# Side-chain recognition between a minibinder and a DUF2199 protein

The surface that this binder covered, on a DUF2199 domain-containing protein from Amycolatopsis, was built from strands rich in aromatic side chains, a neighbouring helix with several polar ones, and the loops around them. The binder was a 79-residue miniprotein.

Target sequence: MPETITCYCCGKTLPADNLVWNFVWPDEIAALSALGRKRTLKFSSDSFLFSRNHGAAIRVILPIELENGRTSTLGVWLGLAPEDGQRVNDAARAGGDAWVGFTFGGYLLNEVRPWDTYFAELTVVAFEDWGVPRVTESTSPVVQRLLTEPQPVDPFLRERIHDSTPKPKPP

Starting binder sequence: PPPFGPKPWTKKDALTFLAAAAYANFSAEVAERIIAAVGDDAEVERVMDEFGLTDHERDIAREIADTMHEYRQDPDGAQ

This is the structural model for those sequences.
């Protein structure tokens, strides 16, 4: 029987080794109605989206170390400037060594409660061929702290379990 | 509220991004065929059938093709 973590607010249990949460949408898109999202999203997939009024975003991984020694991975959305969109597309098209180690930047499009993270400037690196890039640095002191210091478990889990936006990935 | 970054995207920027997205998601041959078929839904379907794309791949290809077609019809959104 795998270890579990119990939410102190509702008693819901989760596997201790499954700390992956993905934001379905950038926050501004999540705030729209379902019809509004259909109207503005011209292209969307698990890893990419393009919004008529906002531009392109890609999914990246924000790793958060917890004080219990485990690491949570959050799939968040990174907004791209057009020139960075070009660089990303060129590197992804080339693949292999052009993608592995490729470093680029953008803006975090999700507030990761309880922290003030929205629109933080991030640097990400692709570590694996065809892999989702991972956040490695930020000019935001809040996000930089998330990257370098273990975080308290209970406040983190409370926000993830009760946040209506992120959904677990299907098995 | 600003766009997804400090600088808005033009339709030309979007077309360039969508072409590159096709090459990122498909082999070069498939990507070229889909891009060449933009505006011809029957040809897009034939390409997807010819190369045996999965349902997920077909959704991506249709979205790319439909969006490129829309922006080609009004490229001067950047005028």
């Amino acid at each position: 029987m795998p270890e579990t973590i119990t939410c102190y607010c509702c008693g819901k249990t989760l596997p201790a080794d499954n700390l992956v949460w993905n934001f379905v949408w950038p926050d501004e898109i999540a705030a729209l109605s379902a019809l509004g999202r259909k109207r503005t999203l011209k292209f969307s997939s698990d890893s990419f989206l393009f919004s008529r009024n906002h531009g392109a975003a890609i999914r990246v991984i924000l790793p958060i170390e917890l004080e219990n020694g485990r690491t949570s991975t959050l799939g968040v959305w990174l907004g791209l400037a057009p020139e960075d969109g070009q660089r990303v597309n060129d590197a992804a098209r080339a693949g292999g060594d052009a993608w592995v180690g490729f470093t680029f930047g953008g803006y975090l499009l999700n507030e990761v409660r309880p922290w003030d993270t929205y629109f933080a400037e991030l640097t990400v690196v692709a570590f694996e061929d065809w892999g989702v890039p991972r956040v490695t640095e930020s000019t935001s002191p809040v996000v930089q702290r998330l990257l370098t210091e273990p975080q308290p478990v209970d406040p983190f889990l409370r926000e993830r379990i009760h946040d209506s936006t992120p959904k677990p990935k299907p098995p | 509220p600003p766009p997804f970054g400090p600088k808005p995207w033009t339709k030309k920027d979007a077309l360039t991004f969508l072409a590159a997205a096709a090459y990122a998601n498909f082999s070069a041959e498939v990507a070229e065929r889909i891009i060449a078929a933009v505006g011809d839904d029957a040809e897009v379907e034939r390409v997807m059938d010819e190369f045996g794309l999965t349902d997920h791949e077909r959704d991506i290809a249709r979205e790319i093709a439909d969006t490129m077609h829309e922006y080609r019809q009004d490229p001067d959104g950047a005028q």

Every structure described here was computed, and every judgement of binding was drawn from those models, with nothing measured. At each step, a script applied one or more mutations to the parent sequence, meaning the best design up to that point. Mutations always refer to the binder.

## Step 1: W9Y

W9Y, in the binder's N-terminal loop, gave a far better predicted binder and was carried forward. The starting design could not be placed reliably on the target. Y9 settled among target residues F50, G55, A56, L80, A81 and P82, and hydrogen-bonded to the backbone of L80 and A81. Tyrosine probably suited this site because it combines a ring for packing with a terminal hydroxyl, which the bulkier tryptophan lacks.

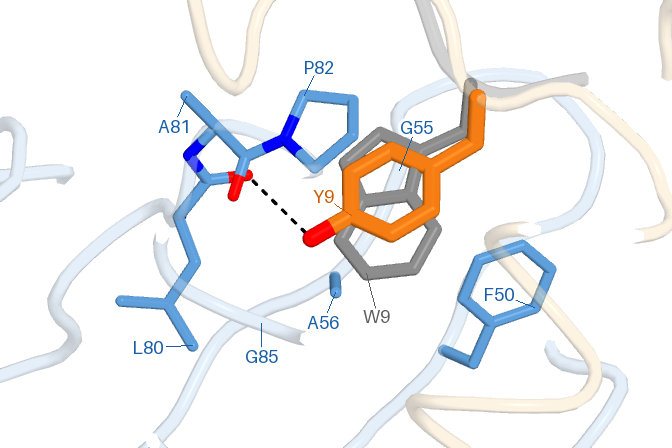
W9Y near target F50, L80, A81 and P82, with the old side chain gray, the new one orange and target residues blue. Only one of the repeated predictions is pictured each time, with dashes for its possible hydrogen bonds; the discussion ignores those that don't recur across predictions.

## Step 2: K7G

With K7G, in the same loop, computed binding went down sharply, and the mutation was discarded. K7 had rested against target P82 and formed a salt bridge with E83, whereas glycine only grazed P82. The cost may have come from lost packing or a more flexible loop, and not necessarily from the lost charge.

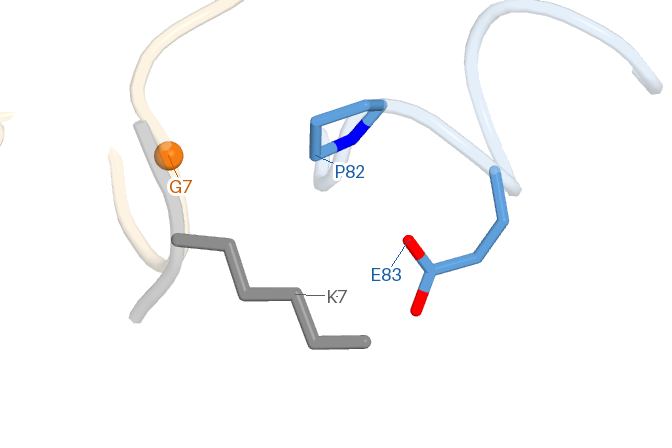
K7G beside target P82 and E83.

## Step 3: E63Q

E63Q, in binder helix 4, was expected to help and joined the parent sequence. Both side chains lay against target F43 and hydrogen-bonded to the backbone of S44, so the contacts did not explain the gain. A neutral amide may be easier than a carboxylate to shield from water there.

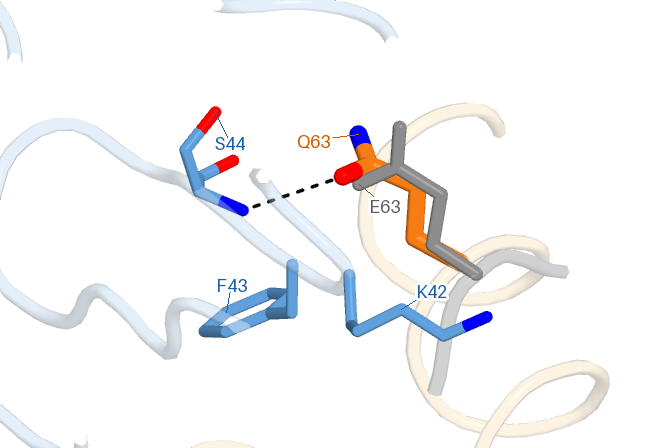
E63Q beside target K42, F43 and S44.

## Step 4: L18M

L18M, in binder helix 1, left computed binding about the same and was not kept. Methionine met target F43 as leucine had, suggesting that either hydrophobic side chain could serve.

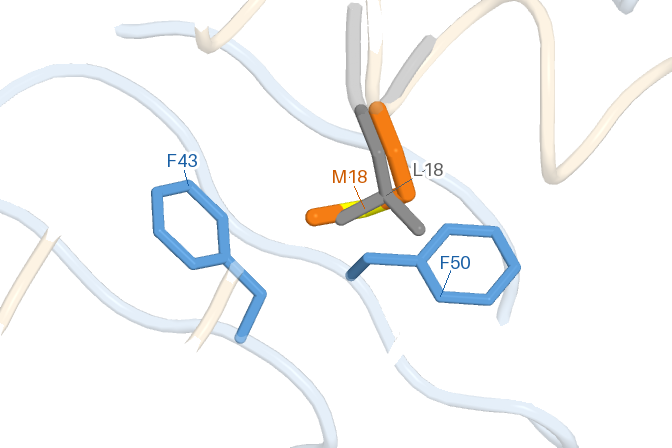
L18M with target F43 and F50.

## Step 5: Y9P

Y9P made a much poorer predicted binder, so tyrosine stayed. Of the target residues that had surrounded the ring, proline reached only G55, and the hydrogen bonds to L80 and A81 disappeared. Binder K7 also lost its salt bridge to target E83, hinting that the disturbance spread along the loop.

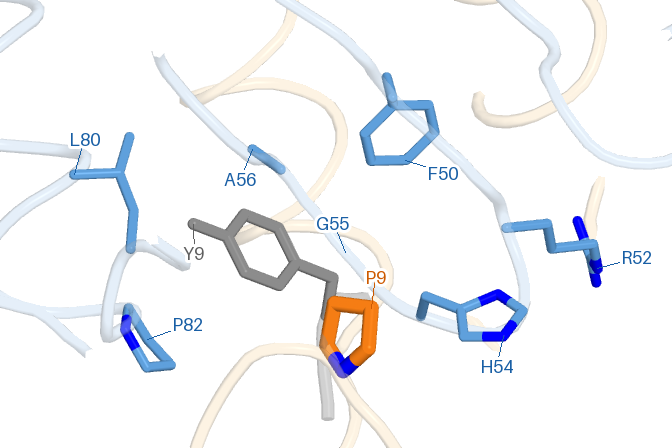
Y9P with target F50, G55, L80 and P82.

## Step 6: A19D/D74L

Computed binding went up with A19D/D74L, and both mutations were adopted. In helix 1, A19 had scarcely reached target N89; aspartate packed against it, hydrogen-bonded to it and formed a salt bridge with R93. In the C-terminal loop, D74 had lacked a steady partner, while leucine lay against target R52, as binder Y71 now did too. Either mutation could have supplied the gain.

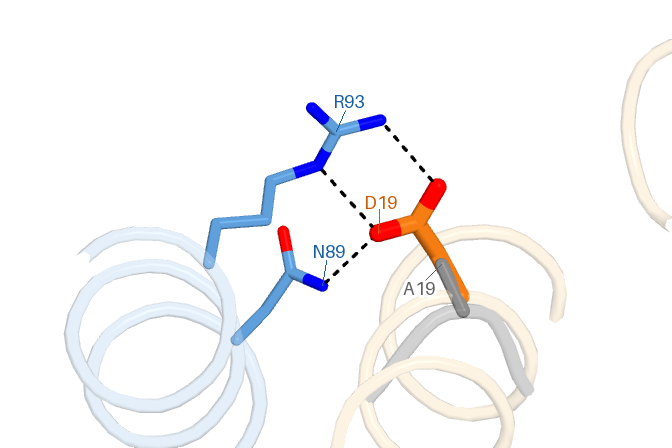
A19D beside target N89 and R93.

## Step 7: P2R/F17N/I64V

P2R/F17N/I64V was expected to hurt severely and was rejected. The binder no longer had a dependable position on the target. Previously, P2 had brushed target H54, I64 had contacted F43, and F17, in helix 1, had sat among F48, L49, F50, A56, I58 and L80. A small polar amide in that hydrophobic pocket was a plausible cause, though the mutations were not separated.

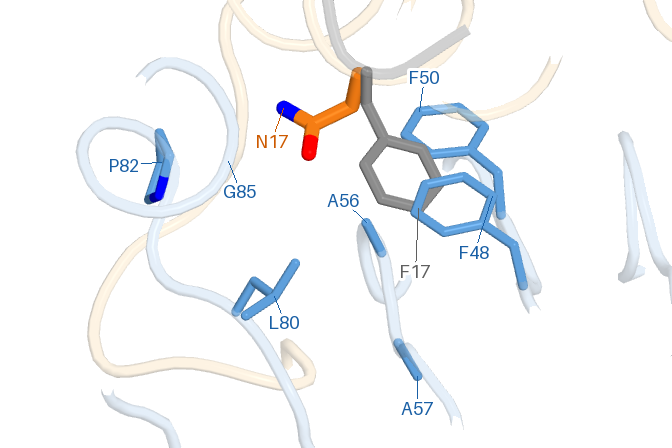
F17N among target F48, F50, A56 and L80.

## Step 8: F4Q/G5F

The loop pair F4Q/G5F yielded a poorer predicted binder and was set aside. F4 had contacted target P26, I29, H54, G55, A56, A57 and L109, with a main-chain hydrogen bond to H54; glutamine merely skimmed F119. Position 5, formerly almost out of contact, now placed a ring against target H54, G55 and L109. Shifting the phenylalanine along the chain apparently recovered only part of its packing.

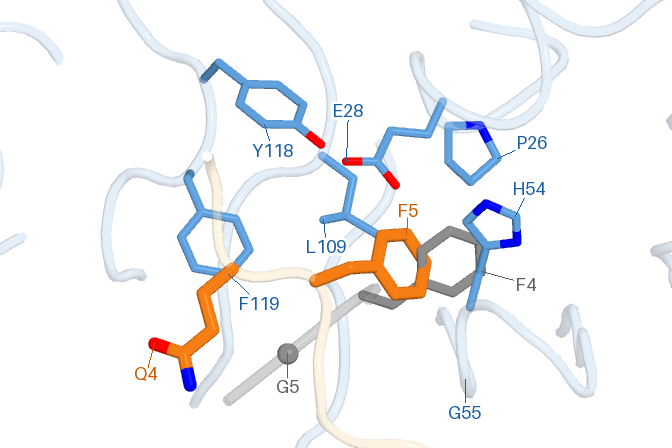
F4Q/G5F near target H54, G55, L109 and F119, with the old binder laid onto the new pose.

## Step 9: P2R/F4L/D19N

Computed binding went down with P2R/F4L/D19N, leaving the parent sequence unchanged. R2 gained a salt bridge to target E28 and contact with Y118. L4 kept target H54, G55 and L109 but lost the rest of the phenylalanine's pocket. N19 retained the hydrogen bond to target N89 without the bridge to R93. The new contacts seemingly did not offset the losses.

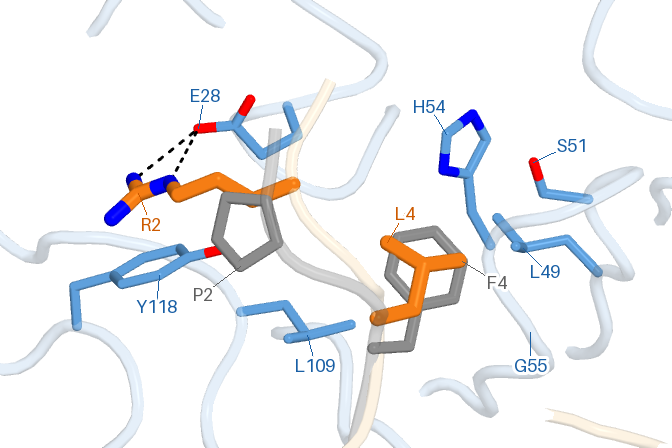
F4L and P2R near target E28, H54, L109 and Y118.

## Step 10: P1K/P2H/Y23L

P1K/P2H/Y23L produced a comparable predicted binder and was not retained. K1 reached target F119, where P1 had made no lasting contact, and position 2 remained marginal. In helix 1, L23 covered target A92 and R93 as tyrosine had, so a ring appeared dispensable there. A new salt bridge between binder E32 and target R93 came with no net gain.

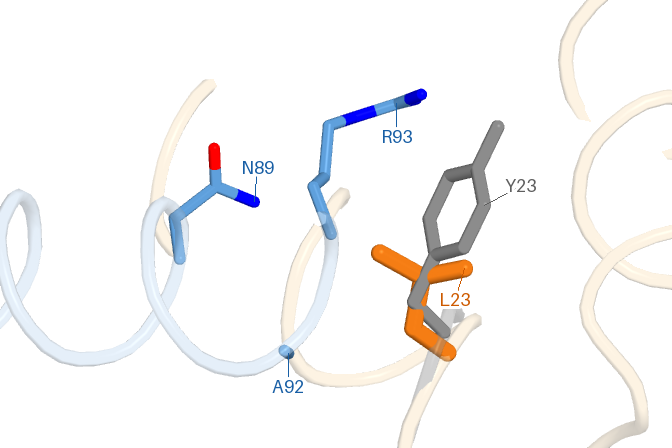
Y23L beside target N89, A92 and R93.

## Step 11: D19P

D19P was expected to hurt greatly and was dropped. Proline hardly met target N89, and both the hydrogen bond to it and the salt bridge to R93 were gone. Lacking a backbone amide hydrogen, proline may also have distorted helix 1, consistent with altered contacts at binder positions 16, 17, 18 and 23.

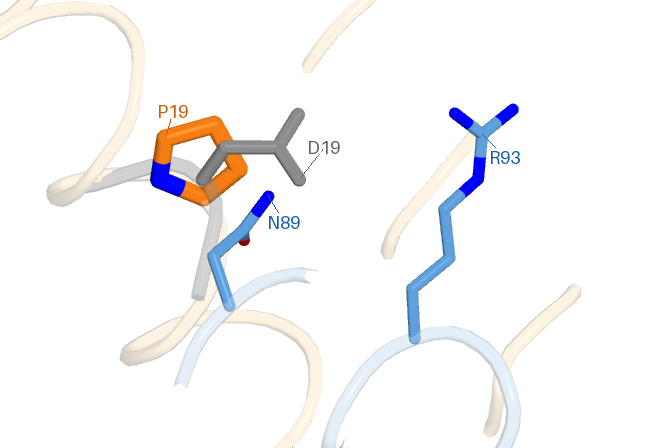
D19P beside target N89 and R93.

## Step 12: A20Q/L74D

A20Q/L74D gave a far poorer predicted binder, and neither mutation was kept. In helix 1, Q20 preserved alanine's contacts with target V88 and N89 and added a hydrogen bond from its backbone to N89, but binder T16 and D19 stopped packing against that residue. Aspartate at position 74 gave up target R52. Crowding along the helix, the lost leucine contact or both could have been responsible.

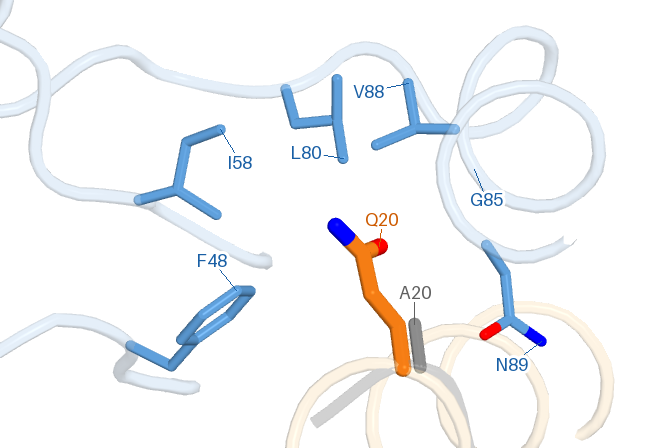
A20Q near target G85, V88 and N89.

## Step 13: F4L/H56R/L74V

With F4L/H56R/L74V, computed binding went down steeply, and the parent sequence stood. R56, in helix 4, turned a glancing contact with target D46 into a salt bridge. However, L4 held only H54 of the target pocket, and V74 had no stable contact with target R52. As in step 9, an added ion pair appeared unable to compensate for what was lost.

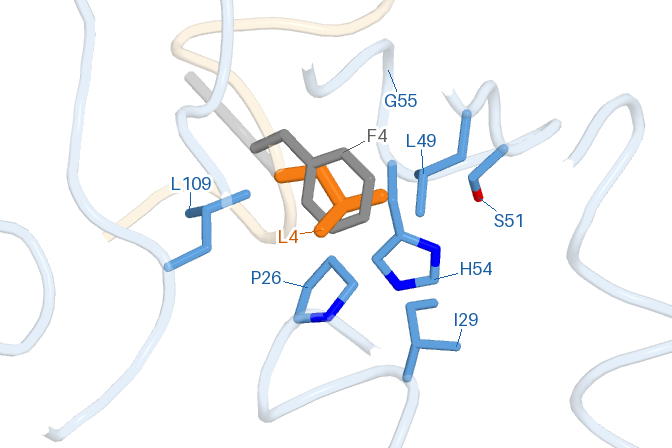
F4L with target P26, I29, H54 and L109.

## Step 14: F17L

F17L alone made a much poorer predicted binder and was rejected. Leucine still touched target F48, A56 and L80 and picked up G85, but lost L49, F50 and I58. Binder Y9 also lost its packing against target F50, L80 and A81. This suggested that the F17 ring both filled its own pocket and helped seat the tyrosine.

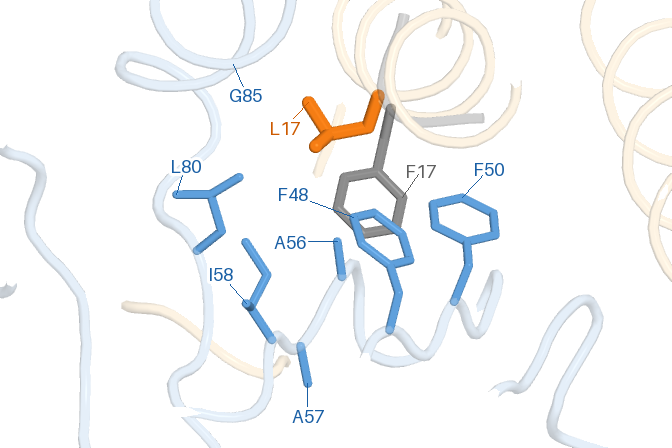
F17L among target F48, F50, I58 and L80.

## Step 15: A20R/Y23Q/I64F

A20R/Y23Q/I64F was expected to hurt substantially and went no further. R20 formed a salt bridge with target D90 but left V88. Q23 hydrogen-bonded to target R93 but left A92, while F64, in helix 4, stayed on F43. Polar interactions had replaced close nonpolar contacts with the target helix, possibly a poor exchange, although no single mutation could be blamed.

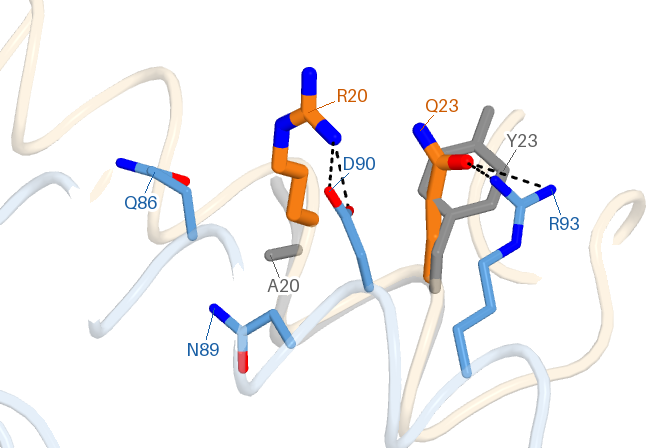
A20R and Y23Q near target N89, D90 and R93, with the old binder laid onto the new pose.

## Step 16: K7E/D19N/A21V

K7E/D19N/A21V gave a better predicted binder, which became the parent sequence. E7 still lay against target P82 and N19 still hydrogen-bonded to N89, but the salt bridges to E83 and R93 were lost, so neither seemed essential. V21, in helix 1, contacted target F43 and F48 as alanine had. Valine may have filled that space more fully, but the contacts did not identify the source of the gain.

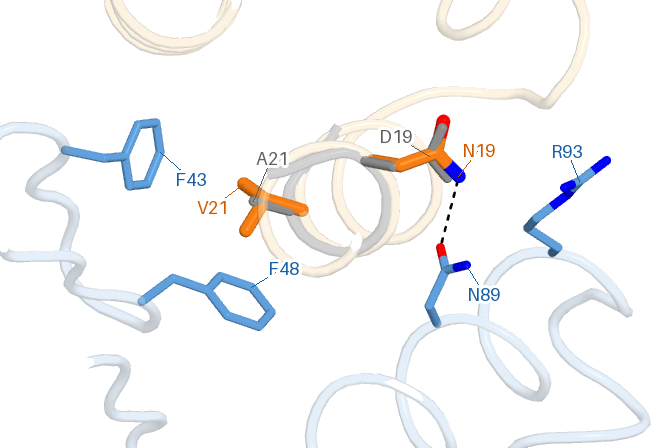
D19N and A21V with target F43, F48, N89 and R93.

## Step 17: Y9F/Q63W/Q79E

Computed binding went far down with Y9F/Q63W/Q79E, and the variant was discarded. F9, lacking the hydroxyl, lost the hydrogen bonds to target L80 and A81 and kept only F50, G55 and P82. W63 stayed on target F43 without bonding to S44. At the C-terminus, E79 lost the hydrogen bond that the Q79 backbone had made to target R52. Any of these losses could have contributed.

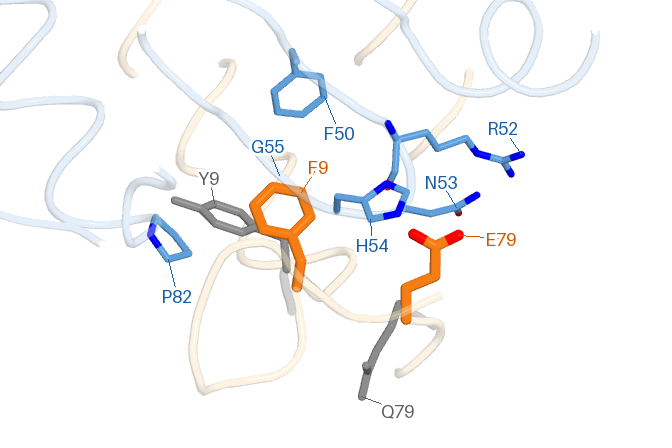
Y9F and Q79E near target F50, R52, G55 and P82, with the old binder laid onto the new pose.

## Step 18: P3L

P3L was expected neither to help nor to hurt, and proline was retained. Leucine kept target H54 and released E28, which binder P2 took up, suggesting that the end of the chain could rearrange at little cost.

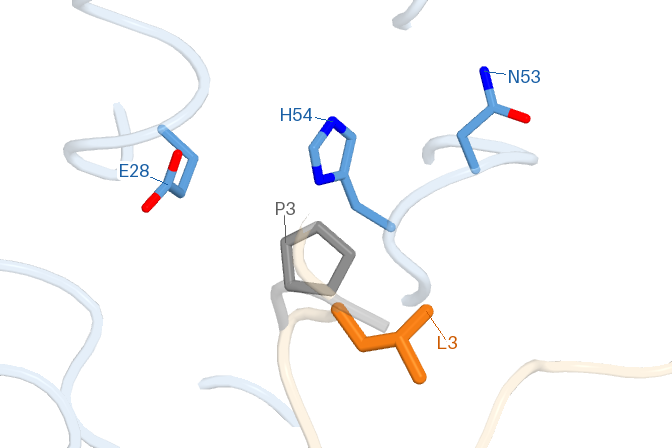
P3L near target E28, N53 and H54.

## The resulting design

The best design was that of step 16, a far better predicted binder than the start, with a confidently modelled interface. Its net mutations were K7E/W9Y/A19N/A21V/E63Q/D74L.

Final binder sequence: PPPFGPEPYTKKDALTFLNAVAYANFSAEVAERIIAAVGDDAEVERVMDEFGLTDHERDIARQIADTMHEYRQLPDGAQ

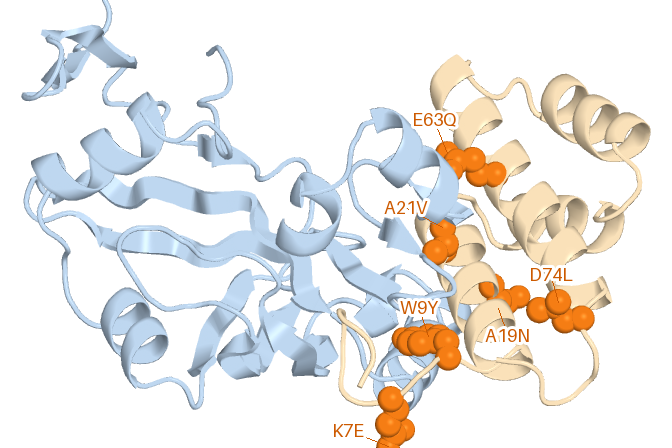
The final complex, with the target pale blue, the binder pale orange and side chains that differ from the start as orange spheres.

## What this target wants from a binder

The predictions favored three aromatic anchors on the binder: F4 in the pocket bounded by target P26, I29 and L109; Y9 with its hydroxyl at the backbone of target L80 and A81; and F17 against target F48, F50 and L80.

Around these, they favored a side chain at position 7 that reached target P82, aspartate or asparagine at 19 to bond with target N89, and glutamine at 63 beside target F43 and S44. Alanine at 20, valine at 21, tyrosine or leucine at 23 and leucine at 74 also suited the models, although that evidence came from combined mutations.

The changes to avoid, as predicted, were smaller or polar replacements for the phenylalanine anchors, tryptophan at 9, glycine at 7, proline at 9 or 19, and probably long side chains at 20. Extra salt bridges did not rescue computed binding in variants that had given up close packing.